The target was a trigger factor C-terminal domain-containing protein from a marine sediment metagenome.

Target sequence: MTLIVNGEKIEDSIIQQEAERLRPSYEQAFKDMDPKEREAQLLDWSRENVIERVLINQEAKKNDDPIPEAPRARPESSCESSAH

Starting antibody Fv, numbered sequentially along each chain: VH: EVQLQQSGAELVKPGASVKLSCKASGYNFLISYMYWVKQRPGQGPEWIGEIVPIFDERKFNEKFKSKATLTVDKSSSTAYIQLSSLTSEDSAVYYCSSLQRPPGPYRVMEYWGQGTTLTVSS VL: DVVMTQTPKFLLVSAGDRVTITCKASQSVYKRLAWYQQKPGQSPKLLIYYTDKRHTGVPDRFTGSGYGTDFTFTISAVQAEDLAVYFCQQYLGSPYTFGGGTKLEIK

Modelled complex:
């Protein structure tokens, strides 16, 4: 499922990269959890972290513009939802 | 049934250090954000920082980065803040607050401890 | 840091009045804005998150609205137990900054 944040398409590899960063600690803490459920939880947290990072970066870029008057038609309505 | 039970009031002298605790129960401490907040009388709260116990990841308000140390004890579900080189400006109520992820709301301060009053006095 | 400017600082109203509190962010926080209530001698309590979503158990008279930099918190008919200080807070990026608060008193 493609993650879209305020119209910006986020590649699945970005989410997977974040998941790999968190994986050692997560799998150590939950080594007895069903592997499929554990993976789903890890990906959910990874998507949340990516969404937050993308939103911060988008707002930082807008601060370079003197007057950002463009209305946000549907802020985060498509990006806060789970793609799953 | 979520509870954040904070340690008792502290009266300390300038220049000392103090360690405050926050014991969590009724939710999954490991997969939470644990926040610390300072509030002086008549002022709005200030976010000091956070720790995510499962990842041992910390973020700080730059204002507090040299003042505060955040740690956890995963086995007792307890978070700590250590405040160093205390001055009268550090006199305040200190709250812990928390959010479990998943399935809790995104990154709000959903649960709050009762607060610990710190008085720094000569 | 995102500065949260909250107005008014003080309100004295009668029971049943409609209360409006505003919060302005120095840069967009999209909808990542929460409202807290702090009654005398108590810790803060989450009322509204994500701009307009009521936390569990929060009465319908409490509502929120806004987007980006301009946010509004409304109590449709104030009750005596609503005596408190109210704070907004942005949670888009660290440091997660609070407004200065609005003290609400009832005649």
């Amino acid at each position: 499922m493609t993650l879209i944040v305020n119209g910006e398409k986020i590649e699945d590899s970005i989410i997977q990269q974040e998941a790999e960063r968190l994986r050692p600690s997560y799998e150590q803490a939950f080594k007895d959890m069903d592997p499929k459920e554990r993976e789903a939880q890890l990906l959910d947290w990874s998507r949340e972290n990516v969404i937050e990072r993308v939103l911060i970066n988008q707002e930082a870029k807008k601060n370079d513009d003197p007057i950002p008057e463009a209305p946000r038609a549907r802020p985060e309505s498509s990006c806060e939802s789970s793609a799953h | 049934e979520v509870q954040l039970q904070q340690s008792g009031a502290e009266l300390v002298k300038p220049g000392a250090s103090v360690k405050l605790s926050c014991k969590a129960s009724g939710y999954n401490f490991l997969i939470s954000y644990m926040y610390w907040v300072k509030q002086r009388p008549g002022q709005g709260p200030e976010w000091i920082g956070e720790i995510v116990p499962i990842f041992d990841e910390r973020k700080f308000n730059e204002k507090f980065k040299s003042k505060a140390t955040l740690t956890v004890d995963k086995s007792s579900s307890t978070a700590y803040i250590q405040l160093s080189s205390l001055t009268s400006e550090d006199s305040a109520v200190y709250y812990c607050s928390s959010l479990q992820r998943p399935p809790g709301p995104y990154r709000v301060m959903e649960y709050w401890g009762q607060g610990t009053t710190l008085t720094v006095s000569s | 840091d995102v500065v949260m400017t909250q107005t008014p600082k003080f309100l004295l109203v009668s029971a049943g009045d409609r209360v409006t509190i505003t919060c302005k962010a120095s840069q967009s926080v999209y909808k990542r804005l929460a409202w807290y209530q702090q009654k005398p001698g108590q810790s803060p309590k989450l009322l509204i998150y994500y701009t307009d979503k009521r936390h569990t158990g929060v009465p319908d008279r409490f509502t929120g609205s806004g987007y980006g930099t301009d946010f509004t918190f409304t109590i449709s008919a104030v009750q005596a137990e609503d005596l408190a200080v109210y704070f907004c807070q942005q949670y888009l990026g660290s440091p997660y900054t609070f407004g200065g608060g609005t003290k609400l008193e009832i005649k």

Every structure and binding outcome described here was predicted by computation, not measured.

## Mutant 1: heavy I31P

Heavy Ile31, in CDR-H1, lay against the target's Phe30 and Trp45. Applied to the starting design, I31P was predicted to favor binding, and this mutant became the incumbent. Proline kept both aromatic partners. Heavy Pro102 also reached target Gln41, while heavy Arg101 lost its packing against target Glu48. Proline restricts the backbone, so it may have steadied the loop while still offering a nonpolar surface.

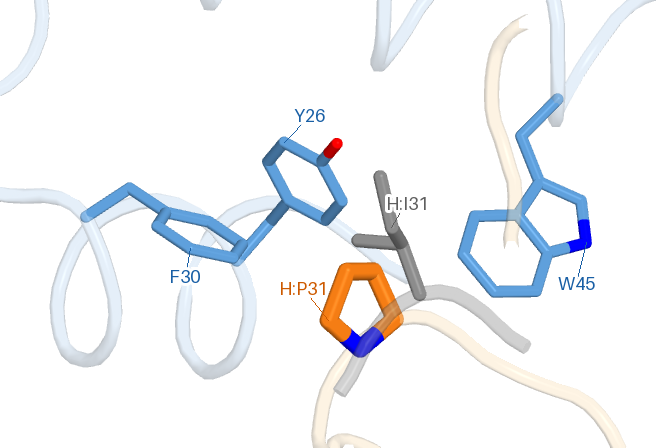
Heavy I31P with target Tyr26, Phe30 and Trp45; the old side chain is gray, the new one orange and target residues blue. These views use one predicted model apiece and draw its polar contacts as dashes; the text follows the consensus of the predictions, so the two can differ.

## Mutant 2: light G93F

Light Gly93, in CDR-L3, only grazed target Ile56. Relative to the incumbent, G93F was predicted to be beneficial for binding, and it was carried forward. The new ring rested against target Ile56 and Glu59, and light Tyr30 gained packing against Glu59 and a hydrogen bond to its backbone. Phenylalanine probably covered helix surface that glycine had left exposed.

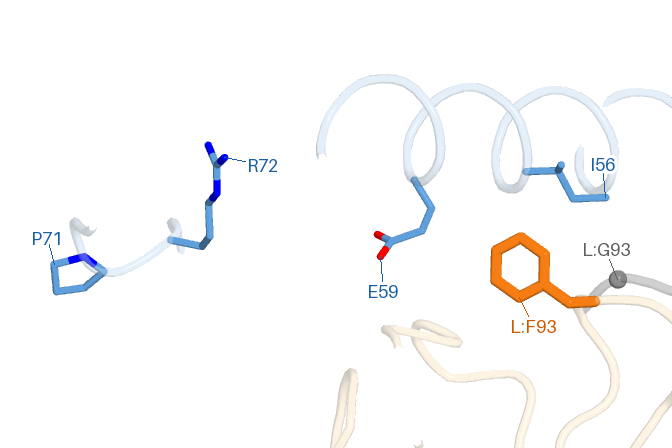
Light G93F with target Ile56, Glu59, Pro71 and Arg72.

## Mutant 3: heavy R101F

Heavy Arg101, in CDR-H3, formed a salt bridge with target Asp44 and leaned on Trp45. Predicted affinity after R101F stood far below that of the incumbent, which was retained. Phenylalanine contacted target Asp44, Trp45 and Glu48, and light Tyr30 gained a hydrogen bond to target Glu59, but the salt bridge was gone. A nonpolar ring beside acidic groups was likely a poor substitute for a positive charge.

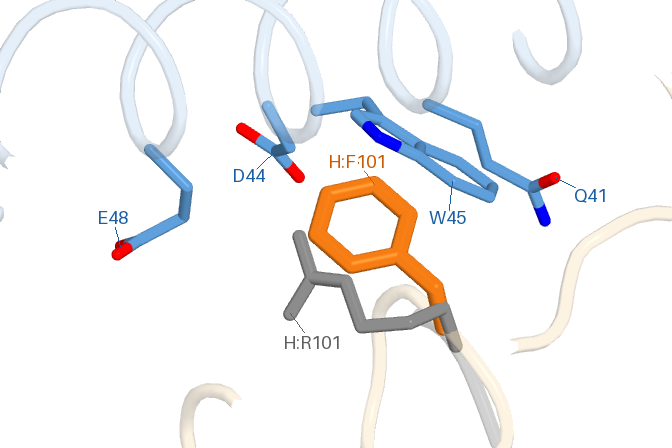
Heavy R101F with target Gln41, Asp44, Trp45 and Glu48.

## Mutant 4: light Y50V and F93Y

Light Tyr50, in CDR-L2, had no consistent target partner, while light Phe93 lay against target Ile56 and Glu59. With Y50V and F93Y together, the modelled interface bound worse, and neither was kept. Val50 just brushed target Glu76, and Tyr93 held the same partners as phenylalanine. Light Arg32 settled against target Leu55, but the backbone of light Ser28 lost its hydrogen bond to target Glu59. Either the added hydroxyl or the removal of the Tyr50 ring could have been responsible.

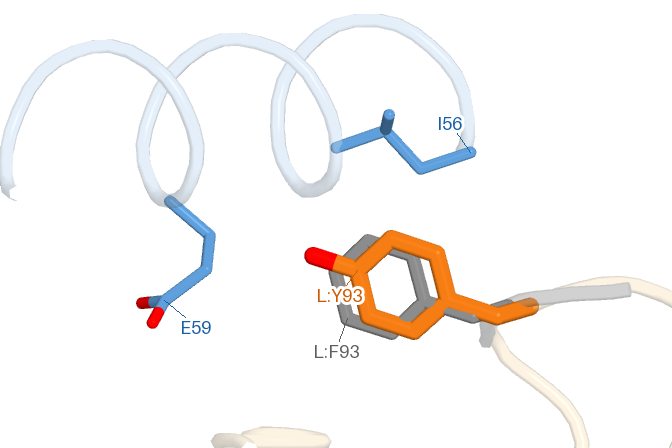
Light F93Y with target Ile56 and Glu59.

## Mutant 5: heavy S32R

Heavy Ser32, in CDR-H1, made glancing contact with target Trp45. With S32R, the binder was expected to bind far less avidly, so serine stayed. The complex could not be placed reliably, leaving no new contacts to interpret. A long, charged side chain may not have fitted between heavy Pro31 and Tyr33, beside the target's aromatic patch.

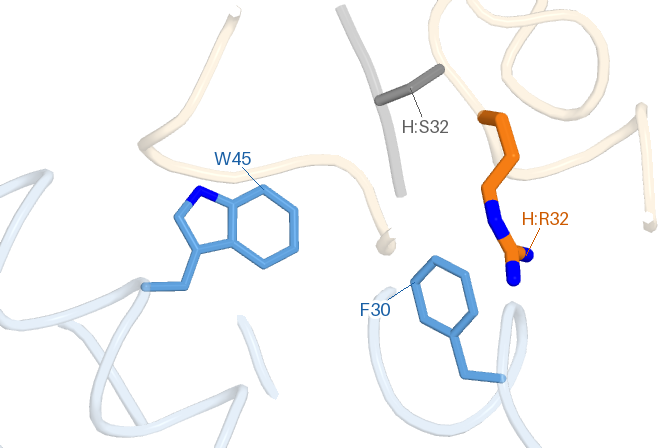
Heavy S32R with target Phe30 and Trp45.

## Mutant 6: light S28F

Light Ser28, in CDR-L1, hydrogen-bonded through its backbone to target Glu59. The prediction marked S28F as strongly affinity-reducing, and the incumbent stood. No dependable binding arrangement emerged. Phenylalanine could in principle have made the same backbone bond, so its bulk may have crowded the site or altered the loop.

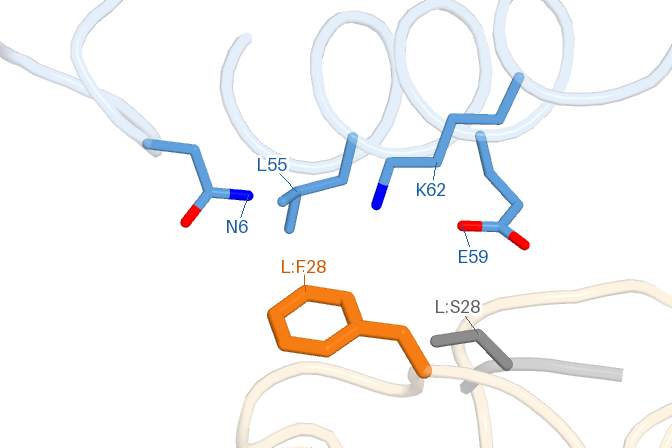
Light S28F with target Asn6, Leu55, Glu59 and Lys62.

## Mutant 7: light Y30K

Light Tyr30, in CDR-L1, nestled against target Asn6, Leu55 and Glu59 and hydrogen-bonded to the Glu59 backbone. Applied to the incumbent, Y30K was predicted to disfavor binding and was dropped. Lysine made only a hydrogen bond to Asn6, and the binder shifted. Heavy Lys59 gained a salt bridge to target Glu52, but heavy Pro31 left target Trp45, heavy Arg107 lost its packing against Glu52, and the light Ser28 bond to Glu59 broke. The broad tyrosine ring probably anchored this end of the interface in a way that flexible lysine could not.

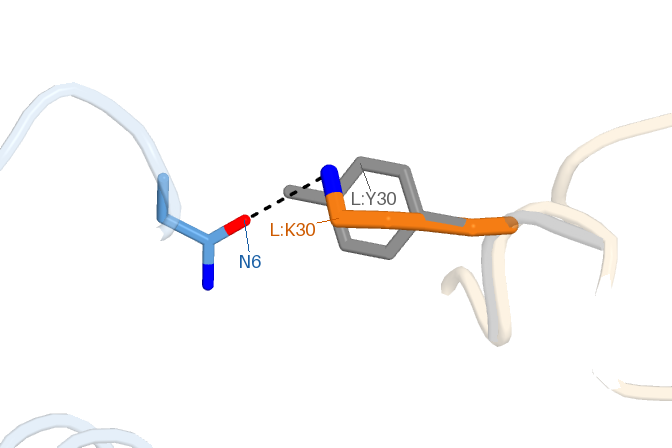
Light Y30K with target Asn6, the old binder laid onto the new pose.

## Mutant 8: heavy R58I

Heavy Arg58, in CDR-H2, had no regular contact with the target. Relative to the incumbent, R58I was predicted to be about neutral for binding, and it was not adopted. Isoleucine found no partner either, which suggested that this side chain lay outside the binding surface.

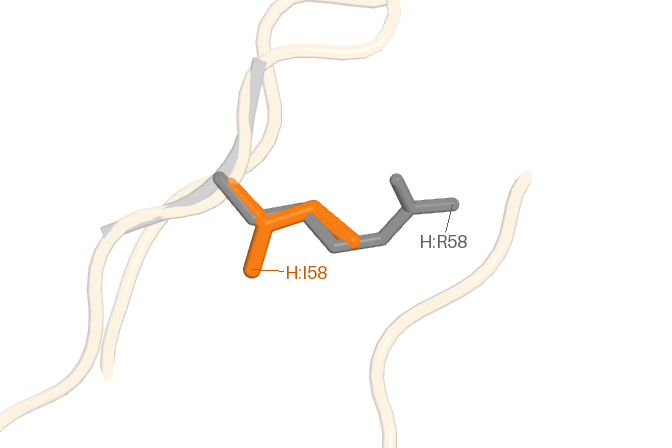
Heavy R58I, with no target residue close enough to be drawn.

## Mutant 9: light R32Y

Light Arg32, in CDR-L1, lightly touched target Glu48, Ile51, Glu52 and Leu55. Computed affinity after R32Y fell far below the incumbent's, so arginine remained. Tyrosine pressed against Leu55, and the binder moved. Heavy Lys59 paired with target Glu52, but heavy Asn28 left target Phe30, heavy Arg107 lost its packing against Glu52, and light Ser28 lost its bond to target Glu59. Despite its light contacts, arginine may have supplied useful positive charge near the glutamates.

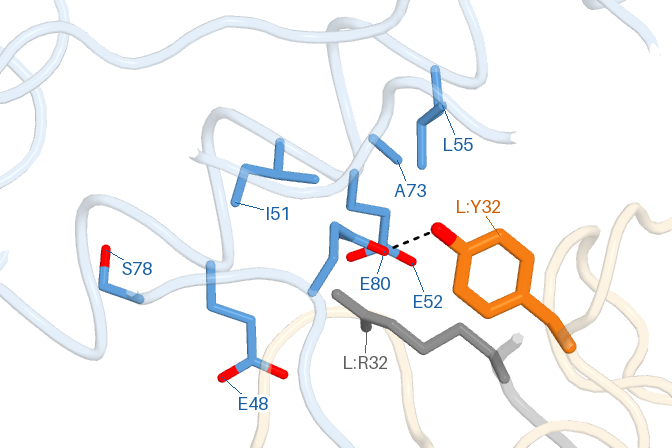
Light R32Y with target Glu48, Ile51, Glu52, Leu55, Ala73, Ser78 and Glu80.

## Mutant 10: heavy K59Y and light R32H

Heavy Lys59, in CDR-H2, skimmed target Glu52, and light Arg32 sat loosely beside target Glu48, Ile51, Glu52 and Leu55. With K59Y and R32H, the modelled interface bound far worse, and both were discarded. Tyr59 met target Arg72, while His32 only brushed Leu55. The binder shifted, and light Ser28 and Tyr30 both lost their hold on target Glu59. Both mutations removed positive charge near an acidic helix, a plausible cause, though their effects could not be separated.

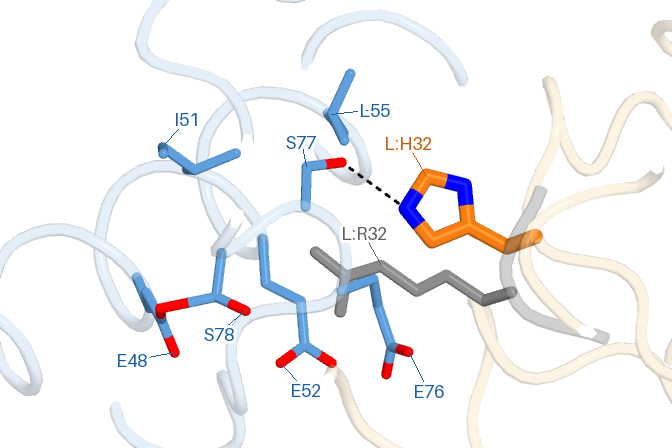
Light R32H with target Glu48, Ile51, Glu52, Leu55, Glu76, Ser77 and Ser78.

## Mutant 11: heavy P31I

Heavy Pro31 rested on target Phe30 and Trp45, and P31I restored the starting residue. The binder was then expected to bind less avidly, so proline was retained. Isoleucine contacted target Tyr26 and Phe30 but not Trp45, and light Tyr30 lost its hydrogen bond to the target's Glu59 backbone. The preference for proline thus held with light Phe93 present, consistent with a benefit from a stiffer loop.

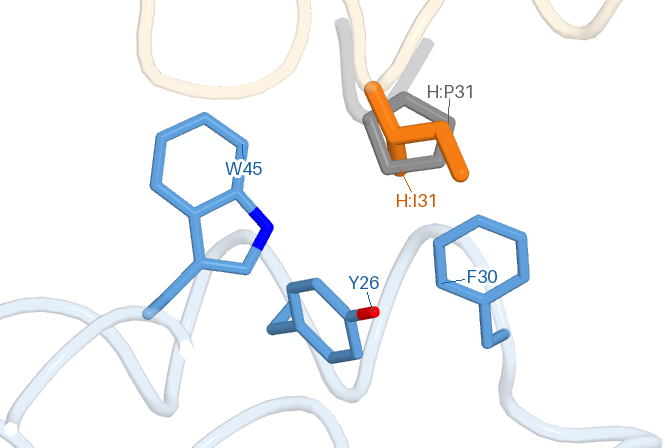
Heavy P31I with target Tyr26, Phe30 and Trp45.

## Mutant 12: light S28Y

Light Ser28 still made its backbone hydrogen bond to target Glu59. S28Y was predicted to be strongly affinity-reducing and was set aside. As with phenylalanine, no trustworthy arrangement of the complex was found. The hydroxyl brought no rescue, pointing to ring size as the likelier problem.

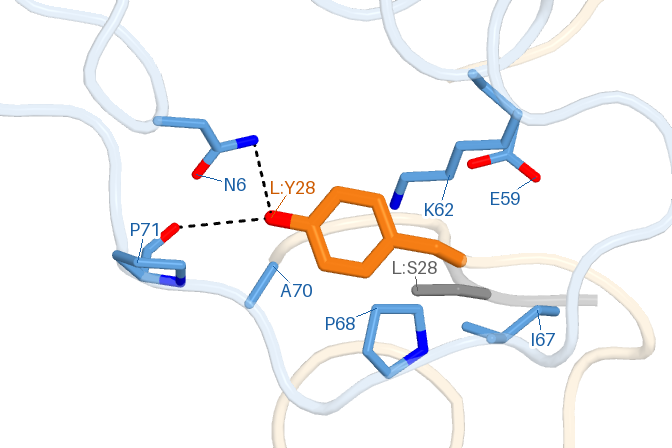
Light S28Y with target Asn6, Glu59, Lys62, Ile67, Pro68, Ala70 and Pro71.

## Mutant 13: heavy I54V

Heavy Ile54, in CDR-H2, contacted target Tyr26, Ala29, Phe30 and Trp45. Applied to the incumbent, I54V was predicted to favor binding, and this mutant took its place. Valine kept only Tyr26, but heavy Leu30 now met target Phe30 and light Arg32 met target Leu55. Light Tyr30 lost its hydrogen bond to the target's Glu59 backbone. Removing a methyl group may have let neighboring residues seat better, although the contacts did not clearly explain the gain.

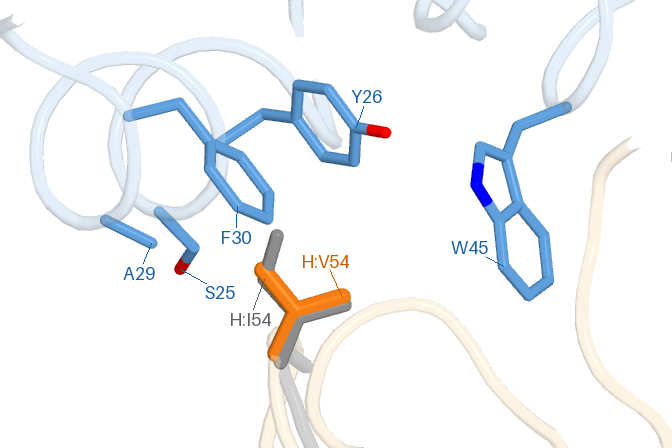
Heavy I54V with target Ser25, Tyr26, Ala29, Phe30 and Trp45.

## Mutant 14: heavy K59H

Heavy Lys59 lay at the fringe of target Glu52. Relative to the incumbent, K59H was predicted to be detrimental to binding, and lysine stayed. Histidine had no stable target contact, and heavy Tyr106 lost its hydrogen bonds to target Asn49 and Glu52, along with its packing against Glu52. Shorter and mostly uncharged, histidine probably gave up an attraction to that glutamate, as tyrosine may have done earlier.

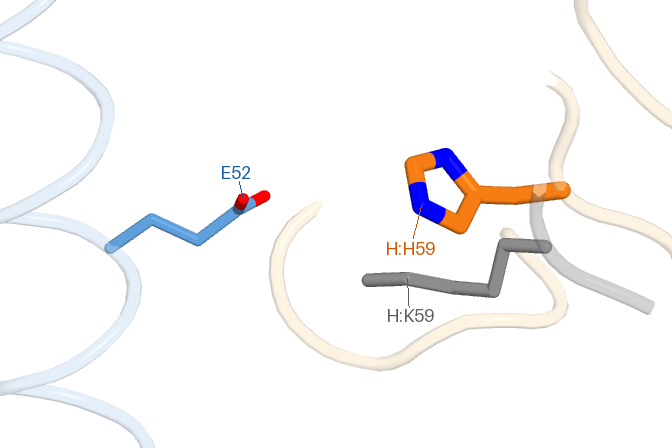
Heavy K59H with target Glu52.

## Mutant 15: heavy L99S and V108A

Heavy Leu99 and Val108, near opposite ends of CDR-H3, had no sustained target contacts. Predicted affinity after L99S and V108A stood above the incumbent's, and both were kept. Neither new residue engaged the target. However, heavy Arg101 gained a salt bridge to target Glu37 and packing against Gln41, and heavy Pro102 reached target Trp45. Smaller side chains may have let the loop reposition, though neither mutation could be credited alone. Heavy Tyr106 lost the same contacts as in the previous mutant, so that loss did not by itself decide the outcome.

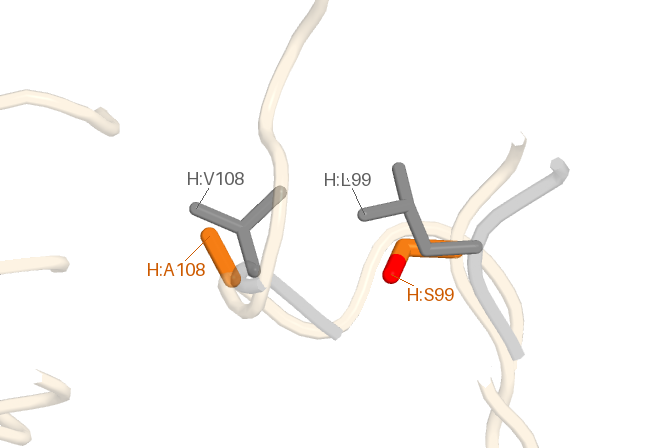
Heavy L99S and V108A, the old binder laid onto the new pose, with no target residue close enough to be drawn.

## The resulting design and the target's preferences

The best design overall carried heavy I31P, I54V, L99S and V108A with light G93F. It was predicted to bind far better than the starting antibody, through a confidently modelled interface.

Final sequence: VH: EVQLQQSGAELVKPGASVKLSCKASGYNFLPSYMYWVKQRPGQGPEWIGEIVPVFDERKFNEKFKSKATLTVDKSSSTAYIQLSSLTSEDSAVYYCSSSQRPPGPYRAMEYWGQGTTLTVSS VL: DVVMTQTPKFLLVSAGDRVTITCKASQSVYKRLAWYQQKPGQSPKLLIYYTDKRHTGVPDRFTGSGYGTDFTFTISAVQAEDLAVYFCQQYLFSPYTFGGGTKLEIK

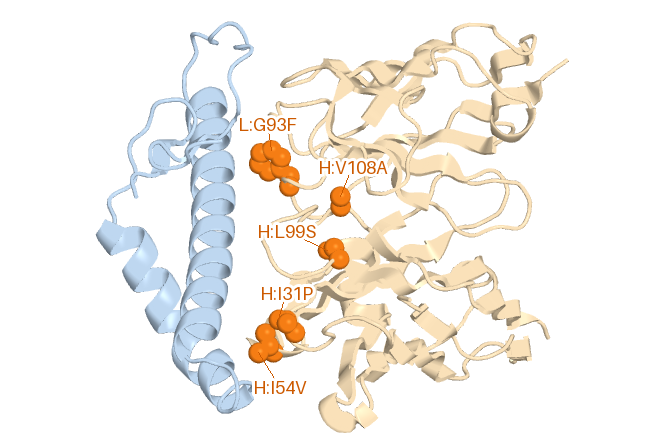
The whole final complex, with the target pale blue, the binder pale orange and side chains that differ from the start as orange spheres.

The predictions favored nonpolar and aromatic cover for the target's Tyr26, Phe30 and Trp45. Heavy Leu30, Pro31, Tyr33, Val52, Val54 and Phe55 supplied it, with proline at 31 and valine at 54 each preferred to isoleucine. Nearby, heavy Glu57 paired with target Arg21.

Along the target's acidic stretch, they favored positive charge. Heavy Arg101 paired with Glu37 and Asp44, light Arg32 with Glu48, and heavy Arg107 with Glu52, near which heavy Lys59 was also worth keeping. The smaller heavy Ser99 and Ala108, tested only as a pair, appeared to help CDR-H3 meet this helix.

Around target Leu55, Ile56 and Glu59, the predictions favored the rings of light Tyr30 and Phe93, alongside light Leu92 and a small residue at light 28. They argued against bulky aromatics at light 28, arginine at heavy 32, lysine at light 30, and trading the positive charges at heavy 59, heavy 101 or light 32 for rings.